The binder covered a surface of loops and strand on its target, a putative bacterial pterin-4-alpha-carbinolamine dehydratase. The patch was rich in aspartates, with arginines, glycines and a few hydrophobic side chains among them.

Target sequence: MMITEEEATTMTEPSNAESDDQPQNEGLTDDEVRAALGRLPGWQLRDGALRRRFEFADFAEAFAFMSRVAPLAEAANHHPDWSNSYNVVTVDLISHDAGTLTMRDTDLAAAIQRVA

Starting antibody Fv (VH and VL): VH: EVQLLESGGGLVQPGGSLRLSCAASGFDFDDFEMSWVRQAPGKGLEWVSSIRGSTGNTYYADSVKGRFTISRDNSKNTLYLQMNSLRAEDTAVYYCARIPFYYDSSNKSDMVWGQGTTVTVSS VL: QAVLTQPASLSASPGASASLTCTLRSGISVGDFSIYWYQQKPGSPPQYLLRYYTDSHKQQGSGVPSRFSGSKDASANAGILLISGLQSEDEADYYCMIMHDYDEVFGGGTKLTVL

The predicted pose of the binder on its target:
Amino acid sequence: MMITEEEATTMTEPSNAESDDQPQNEGLTDDEVRAALGRLPGWQLRDGALRRRFEFADFAEAFAFMSRVAPLAEAANHHPDWSNSYNVVTVDLISHDAGTLTMRDTDLAAAIQRVA
Amino acid sequence: EVQLLESGGGLVQPGGSLRLSCAASGFDFDDFEMSWVRQAPGKGLEWVSSIRGSTGNTYYADSVKGRFTISRDNSKNTLYLQMNSLRAEDTAVYYCARIPFYYDSSNKSDMVWGQGTTVTVSS
Amino acid sequence: QAVLTQPASLSASPGASASLTCTLRSGISVGDFSIYWYQQKPGSPPQYLLRYYTDSHKQQGSGVPSRFSGSKDASANAGILLISGLQSEDEADYYCMIMHDYDEVFGGGTKLTVL
Repeated sequence: MMITEEEATTMTEPSNAESDDQPQNEGLTDDEVRAALGRLPGWQLRDGALRRRFEFADFAEAFAFMSRVAPLAEAANHHPDWSNSYNVVTVDLISHDAGTLTMRDTDLAAAIQRVA
Repeated sequence: EVQLLESGGGLVQPGGSLRLSCAASGFDFDDFEMSWVRQAPGKGLEWVSSIRGSTGNTYYADSVKGRFTISRDNSKNTLYLQMNSLRAEDTAVYYCARIPFYYDSSNKSDMVWGQGTTVTVSS
Repeated sequence: QAVLTQPASLSASPGASASLTCTLRSGISVGDFSIYWYQQKPGSPPQYLLRYYTDSHKQQGSGVPSRFSGSKDASANAGILLISGLQSEDEADYYCMIMHDYDEVFGGGTKLTVL
């Protein structure tokens, strides 16, 4: 069966879709960052990264927290730059490839906050 | 007026060691990721190592893993590179660099390079 | 395979424009990366020119003339540094860089000759 020009156009995947049409990778504006921080108590903006220090009763609780975060990060395909010292976990979120904060960072921060 | 000033370069024999320093001023050193980048004579730029400001996590190029150690002393606003088991191919100018990650209009910081310090590894 | 590929040299006339490309290898997409650009003159450290992620997220380096601009060519999987109104002082080596898997990855550099 011959496909007409209109049918071929409608059946084709969008070609040349602008790379800027990926909202989850779009950089957040200053206003969007401020709004996100208002919904993320305990998170701070430092050198453009979203940062929070979590302190727990002991190492077991700190490690359990990290264990709850790990599958969230894997599902999001977005991983924190973090460290643990005894009962403290320090978390930095930034979209390294983009070189700025994106919705991936603020979404993961919200998810982390729910399991803290 | 952000400033980065490298020191500690010199002539060293293969297998030797050298420690580079980078004195930083004009910014909140603790918050920034810092890097070492080198340039062999007549060659391009090659990333060597980076260290995060907040977590202190370190990253290395494959060519230097196990031989070089990046560190920082935030109380002295100083970045270090300990270079062990030096080879002729490590001969280069070594630059200290600061990498910013934001578009905050109140805090628009450039990537800043130092002037470099020369390391020559030769018998 | 090199992550970033730049042509080794490029020549252009004074007053013309030069378009310097930084092509990402297959398997990664230029749309996902900020592209950082540096200028280096003989005997000097590199100097930051600009970075480009999107038209809404880009940064000109301090003191860098507006005739330097960044863009992307998605069909070529490349970052672009455009230098318009070429002047003799623009003769230099130009490097691109991305942040990839915690690494700073530089291109091999392009020697721009203005003649």

Every structure and outcome here was predicted by computation, and none was checked by experiment. Binder residues carry the prefix H: (heavy chain) or L: (light chain), and target residues have no prefix. Numbering is sequential along each chain. Each mutant was made from, and compared with, the best design so far, called the parent.

## Mutant 1

Benchmarked against the parent, the H:R52→Y, L:H57→M variant ranked far lower for predicted binding. In CDR-H2, H:R52 had formed salt bridges with D81 and D92 and a hydrogen bond to H96. In CDR-L2, L:H57 had rested against G27, L28 and T100 and bonded to the L28 backbone. The mutant could not be placed reliably on the target. Losing a positive charge between two carboxylates was a plausible cause, although neither mutation was tested alone.

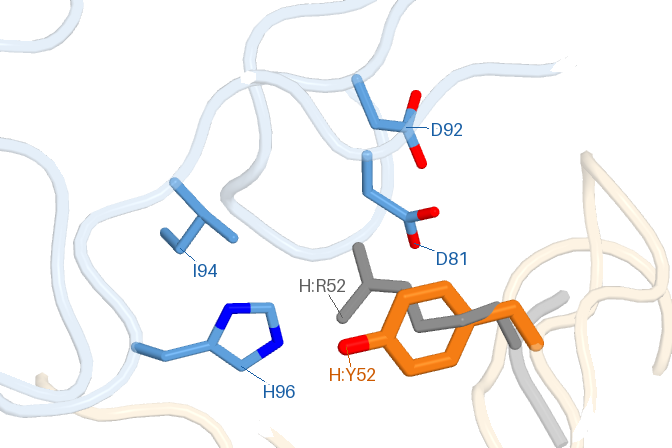
H:R52→Y laid onto the parent's pose near D81, D92 and H96, with the old side chain gray, the new one orange and target residues blue. Here and below, any dashes link polar atoms that lie close in one sampled model; a bond that most other predictions lack is treated as absent in the text.

## Mutant 2

In the presence of H:E33→P, H:T55→G, L:H57→Y and L:M99→Y, predicted binding appeared greatly diminished. H:T55 had hydrogen-bonded to D81 and lain against D81 and W82, whereas H:E33 and L:M99 had only grazed the target. No dependable complex emerged, so the loss could not be apportioned among the four mutations.

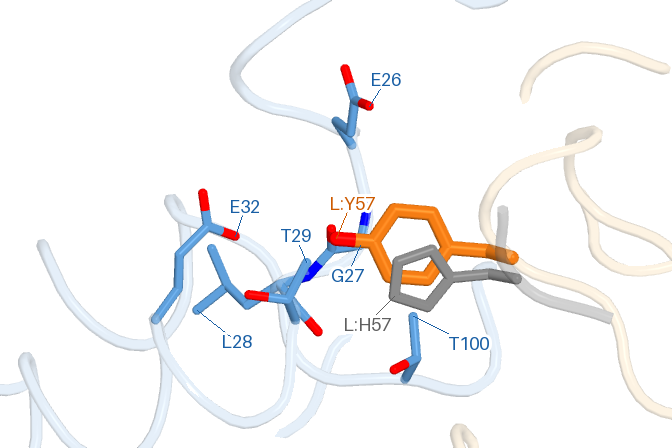
L:H57→Y laid onto the parent's pose near G27, L28 and T100.

## Mutant 3

The computed verdict on H:D31→N, H:N57→Y, L:F33→I and L:Y36→F was sharply reduced binding. H:D31 had made salt bridges with R46 and R51, and H:N57 had bonded to D81 and the W82 backbone. L:F33 had leaned on D97, while L:Y36 scarcely reached G99. Disrupting the polar pairings may have mattered, but the mutant's position was too uncertain to tell.

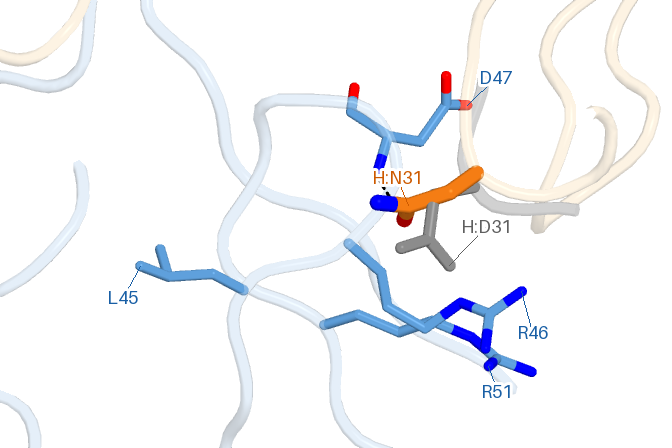
H:D31→N beside R46, D47 and R51.

## Mutant 4

Against the parent, the H:I99→K, L:D32→K variant ranked lower for predicted binding. Neither lysine found a firm partner: H:K99 lost the isoleucine's faint contact with D47, and L:K32 remained at the fringe of N25, D97 and A98. Elsewhere, H:R52 gained a salt bridge to D47, but H:F32 lost its packing against D47 and H:F101 traded H96 for G48. Simply adding positive charge near this acidic surface did not seem to help.

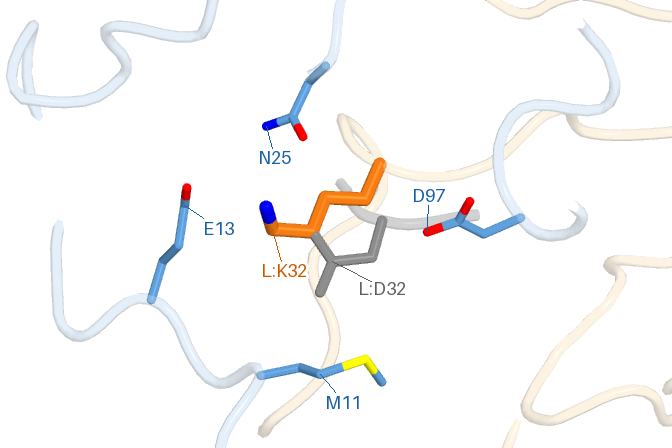
L:D32→K with M11, E13, N25 and D97.

## Mutant 5

With H:D104→S present, modelled binding appeared enhanced. This CDR-H3 aspartate had sat close to D30, a target helix residue of the same charge. Serine hydrogen-bonded to D30 instead, and H:F101 gained contact with G99. A small neutral hydroxyl suits a neighboring carboxylate, and relief of the repulsion probably explained the gain. This mutant became the parent.

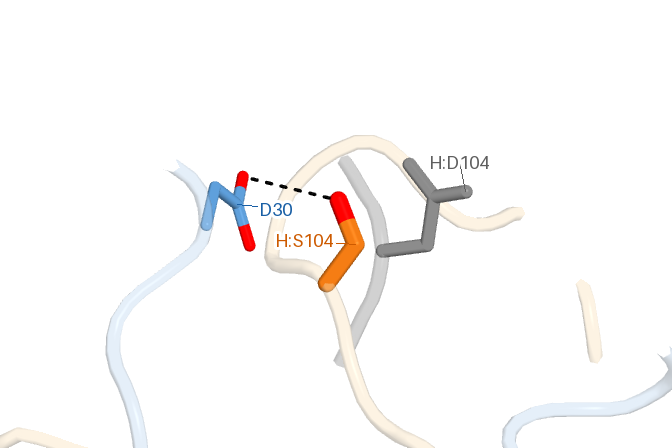
H:D104→S beside D30.

## Mutant 6

The verdict on H:R52→T with L:H57→W was much weaker predicted binding. Threonine is too short to replace the arginine and lacks the charge for its salt bridges to D81 and D92, while tryptophan adds bulk where histidine had met G27, L28 and T100. As in mutant 1, changing this pair left no trustworthy binding geometry.

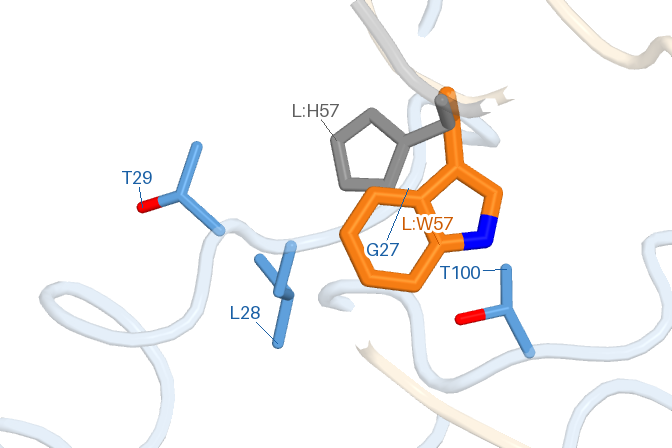
L:H57→W near G27, L28 and T100.

## Mutant 7

Benchmarked against the parent, the L:D32→G variant ranked about equally for predicted binding. The CDR-L1 aspartate had only brushed N25, D97 and A98, and glycine still brushed the last two. The side chain apparently contributed little, and the parent was kept.

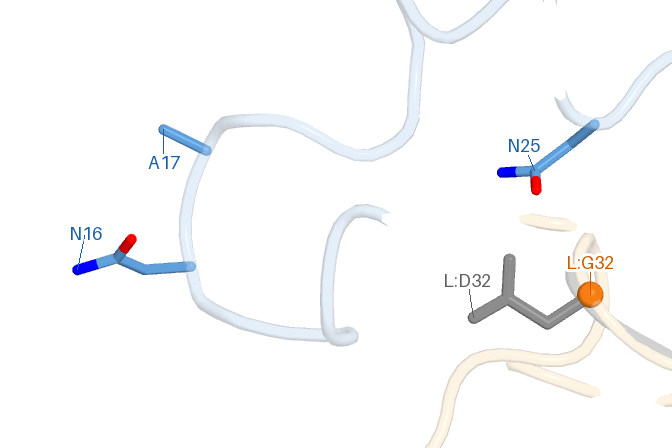
L:D32→G with N16, A17 and N25.

## Mutant 8

In the presence of H:F32→N, H:T55→S, L:S29→W and L:Y102→F, computed binding appeared diminished. H:N32 hardly reached D47, against which the phenylalanine had packed. H:S55 kept the hydrogen bond to D81 but, lacking threonine's methyl group, no longer nestled against D81 and W82. L:W29 found no lasting contact, and L:F102 preserved the packing against D81 and H96. Lost heavy-chain packing was a likely cause, though no mutation was isolated.

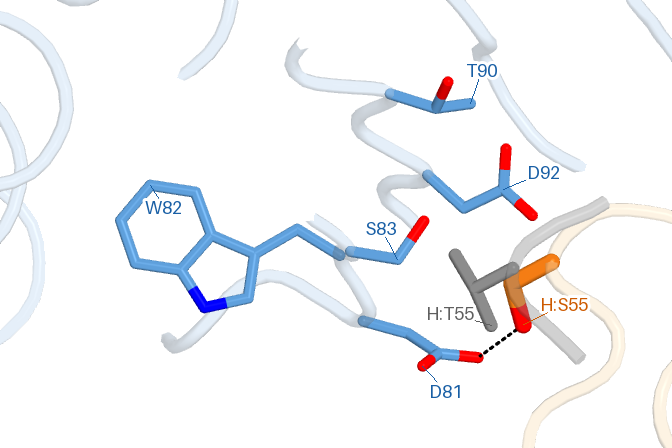
H:T55→S near D81, W82 and T90.

## Mutant 9

The predicted verdict on H:T55→G with L:F33→Y was greatly reduced binding. L:Y33 lay against D97 just as phenylalanine had, but H:G55 gave up the contacts with D81 and W82. Neighboring contacts also rearranged: H:R52 stopped packing against D81 and bonded to the D47 backbone, and H:D31 lost its salt bridge to R51. These changes cast more suspicion on the glycine.

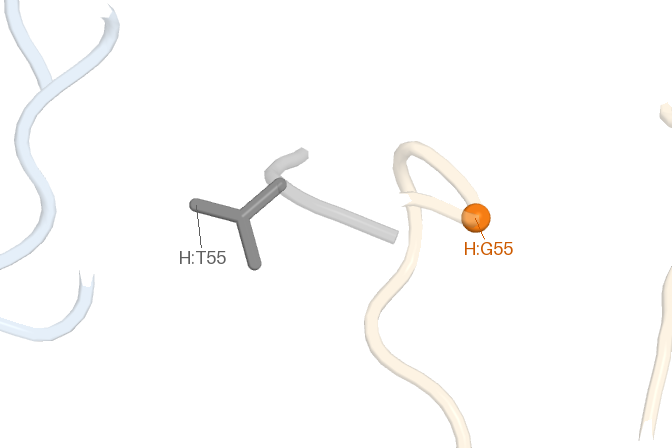
H:T55→G, with the parent laid onto the new pose and no target residue close enough to draw.

## Mutant 10

Compared with the parent, the H:R52→G, L:Y53→F variant ranked far lower for modelled binding. Glycine removed the side chain that bridged D81 and D92. L:Y53 had packed against A98 and T100 and bonded to the N25 backbone, presumably through the hydroxyl that phenylalanine lacks. As with the earlier replacements of H:R52, no reliable complex was obtained.

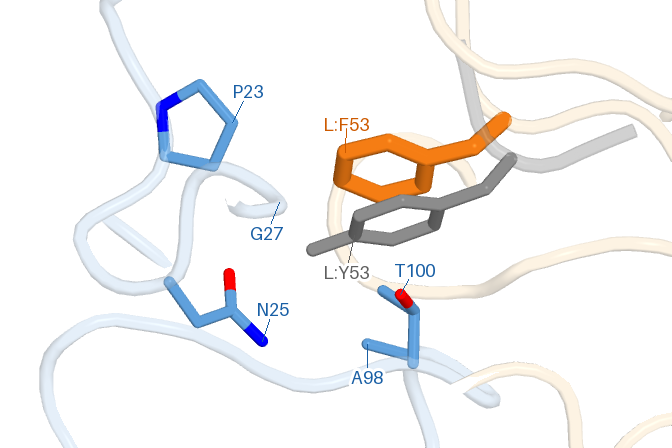
L:Y53→F laid onto the parent's pose near N25, A98 and T100.

## Mutant 11

With H:P100→A and H:S104→R in place, predicted binding appeared enhanced. H:A100, like the proline, only skimmed D47, and H:R104 exchanged serine's hydrogen bond to D30 for a glancing contact. The contacts therefore did not explain the gain. A less constrained CDR-H3 backbone or longer-range attraction to D30 might have contributed. Both mutations were carried forward.

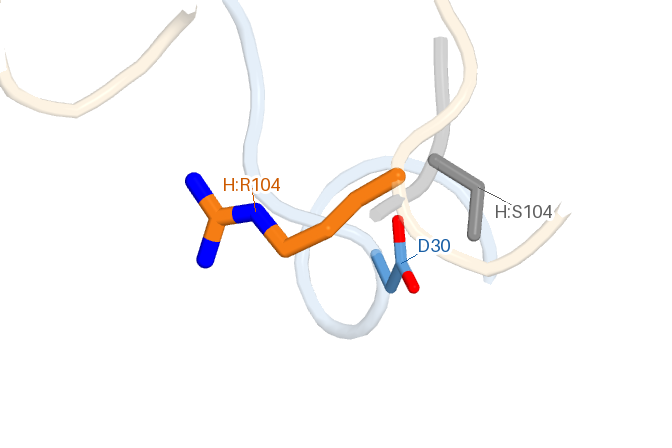
H:S104→R beside D30.

## Mutant 12

The verdict on L:D32→G in the new parent was essentially unchanged predicted binding. This time the aspartate had been hydrogen-bonded to N25, and glycine retained only faint contact with D97 and A98. That bond seemed to be worth little, as is common where water can compete. The mutation was not kept.

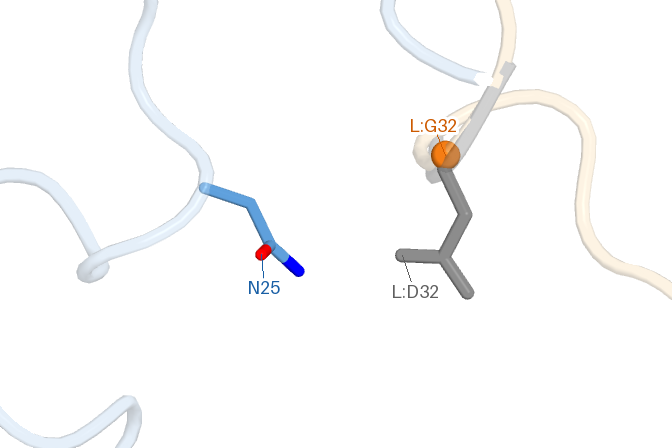
L:D32→G beside N25.

## Mutant 13

Benchmarked against the parent, the H:T55→G variant ranked far lower for predicted binding. Threonine had bonded to D81 and fitted against D81, W82 and T90, whereas glycine held no stable contact. H:D31 also lost contacts with R46 and R51, and H:S54 its packing against R51. This single mutation suggested that H:T55 helped seat the surrounding loops, and that its removal could have sufficed to impair mutants 2 and 9.

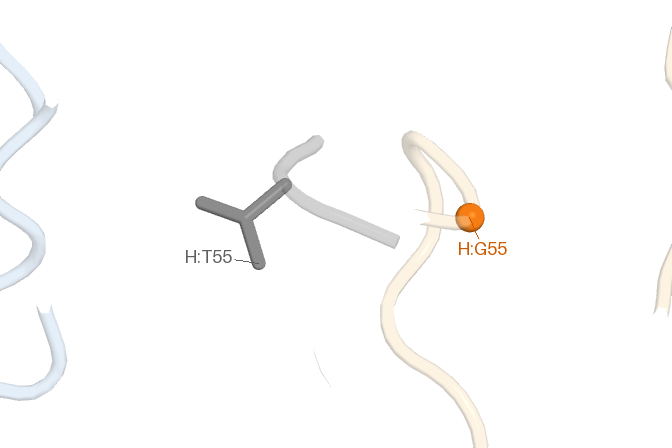
H:T55→G, with the parent superimposed on the new pose and no target residue within drawing range.

## Mutant 14

In the presence of H:A100→H, modelled binding appeared diminished. Histidine packed against D47 and hydrogen-bonded to it, where alanine had made little contact. However, the binder shifted, separating H:F101 from G99 and costing H:D31 its packing against R46. The larger side chain apparently gained a local bond at the expense of the overall fit.

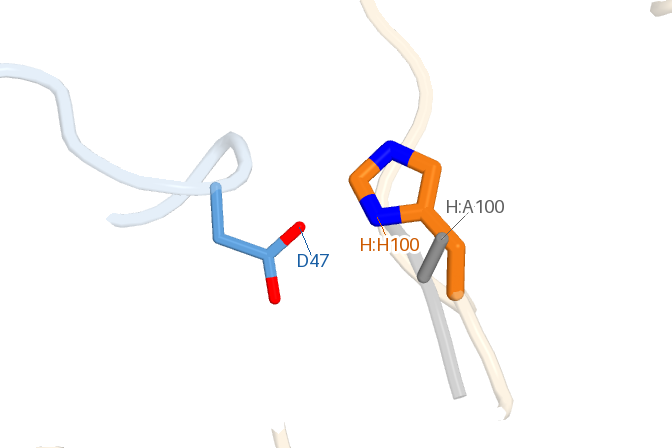
H:A100→H beside D47, with the parent laid onto the new pose.

## Mutant 15

The computed verdict on H:S54→K with H:F101→H was severely reduced binding. H:K54 still lay against R51, now placing like charges together, and lacked serine's hydrogen bond to D92. H:F101 had spanned D47, I94, H96 and G99, but the smaller, more polar histidine reached only D47 and I94. L:M99 also lost its packing against H96. Either mutation, or both, could have been responsible.

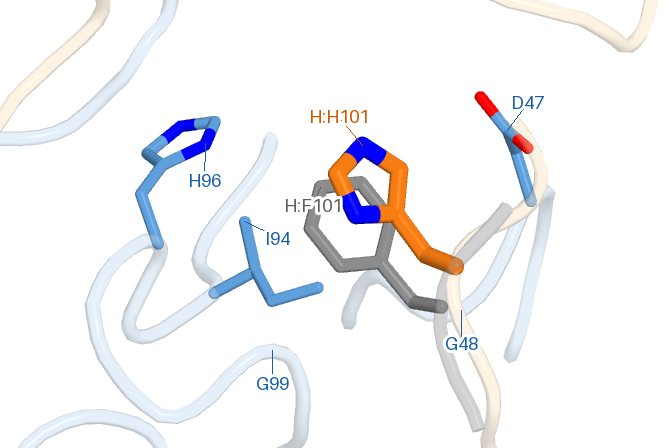
H:F101→H among D47, I94, H96 and G99.

## Mutant 16

Against the parent, the variant carrying H:S54→G, H:Y103→F, H:R104→S and L:H57→I ranked higher for predicted binding. H:Y103 had rested on L45 and G48, whereas phenylalanine settled against D30, V33 and L45, a partly hydrophobic site that plausibly suited a ring without a hydroxyl. H:S104 engaged D30 through both side-chain and backbone hydrogen bonds.

H:G54 surrendered the bond to D92 and most contact with R51, but new backbone hydrogen bonds joined H:G53 to R51 and H:E33 to D47. L:I57 kept the packing against G27 and T100 without histidine's bond to L28. Both lost bonds thus seemed dispensable in this combination. No single mutation could be credited, and all four were retained.

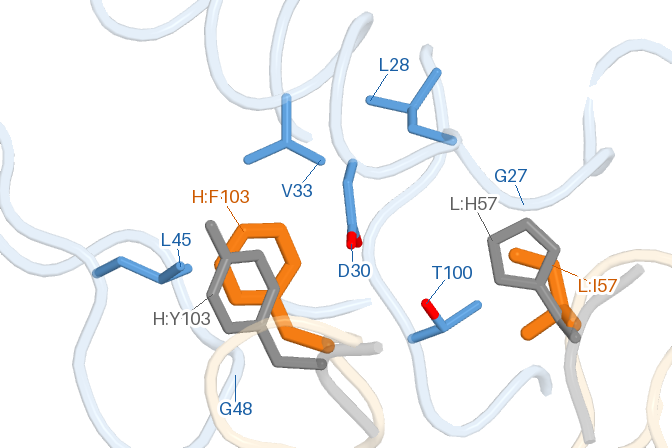
H:Y103→F and L:H57→I with G27, D30, V33, L45 and T100.

## What the target wanted from a binder

Mutant 16 was the best design overall and ranked far above the start for predicted binding. Its net changes were H:S54→G, H:P100→A, H:Y103→F, H:D104→S and L:H57→I, and its interface was modelled with confidence.

Final sequence: VH: EVQLLESGGGLVQPGGSLRLSCAASGFDFDDFEMSWVRQAPGKGLEWVSSIRGGTGNTYYADSVKGRFTISRDNSKNTLYLQMNSLRAEDTAVYYCARIAFYFSSSNKSDMVWGQGTTVTVSS VL: QAVLTQPASLSASPGASASLTCTLRSGISVGDFSIYWYQQKPGSPPQYLLRYYTDSIKQQGSGVPSRFSGSKDASANAGILLISGLQSEDEADYYCMIMHDYDEVFGGGTKLTVL

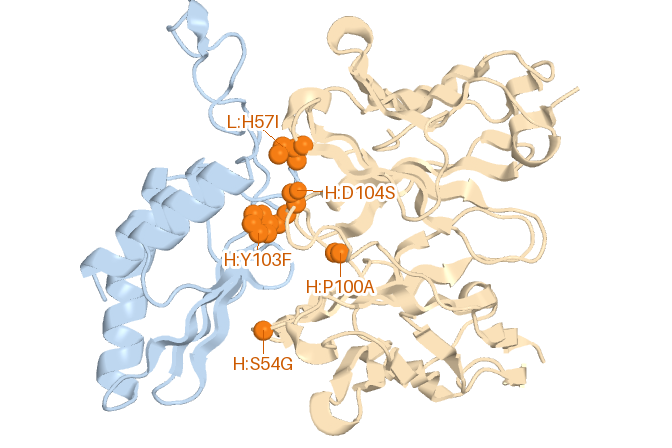
The final complex, with the target pale blue, the binder pale orange and the side chains that differ from the start as orange spheres.

The predictions favored a CDR-H2 that gripped the acidic strand surface, with arginine at H:52 bridging D81 and D92, threonine at H:55 supplying both a hydroxyl and packing, and asparagine at H:57 adding hydrogen bonds. Of these, only the threonine was tested alone. The favored designs also placed aromatic rings at H:32 against D47, at H:101 across I94 and H96, and at H:103 against L45. Opposite D30, position H:104 did well with serine or, in combination, arginine. On the light chain, L:F33, L:S34 and L:Y53 held the loop from D97 to T100, and isoleucine served at L:57, while the side chain of L:D32 could be removed at little cost.

The predictions argued against an acid beside D30, glycine at H:55 and histidine in place of the small H:A100. Less directly, from combined mutations, they also disfavored replacing H:R52, exchanging interface phenylalanines for polar residues, and adding lysines with no acidic partner in reach.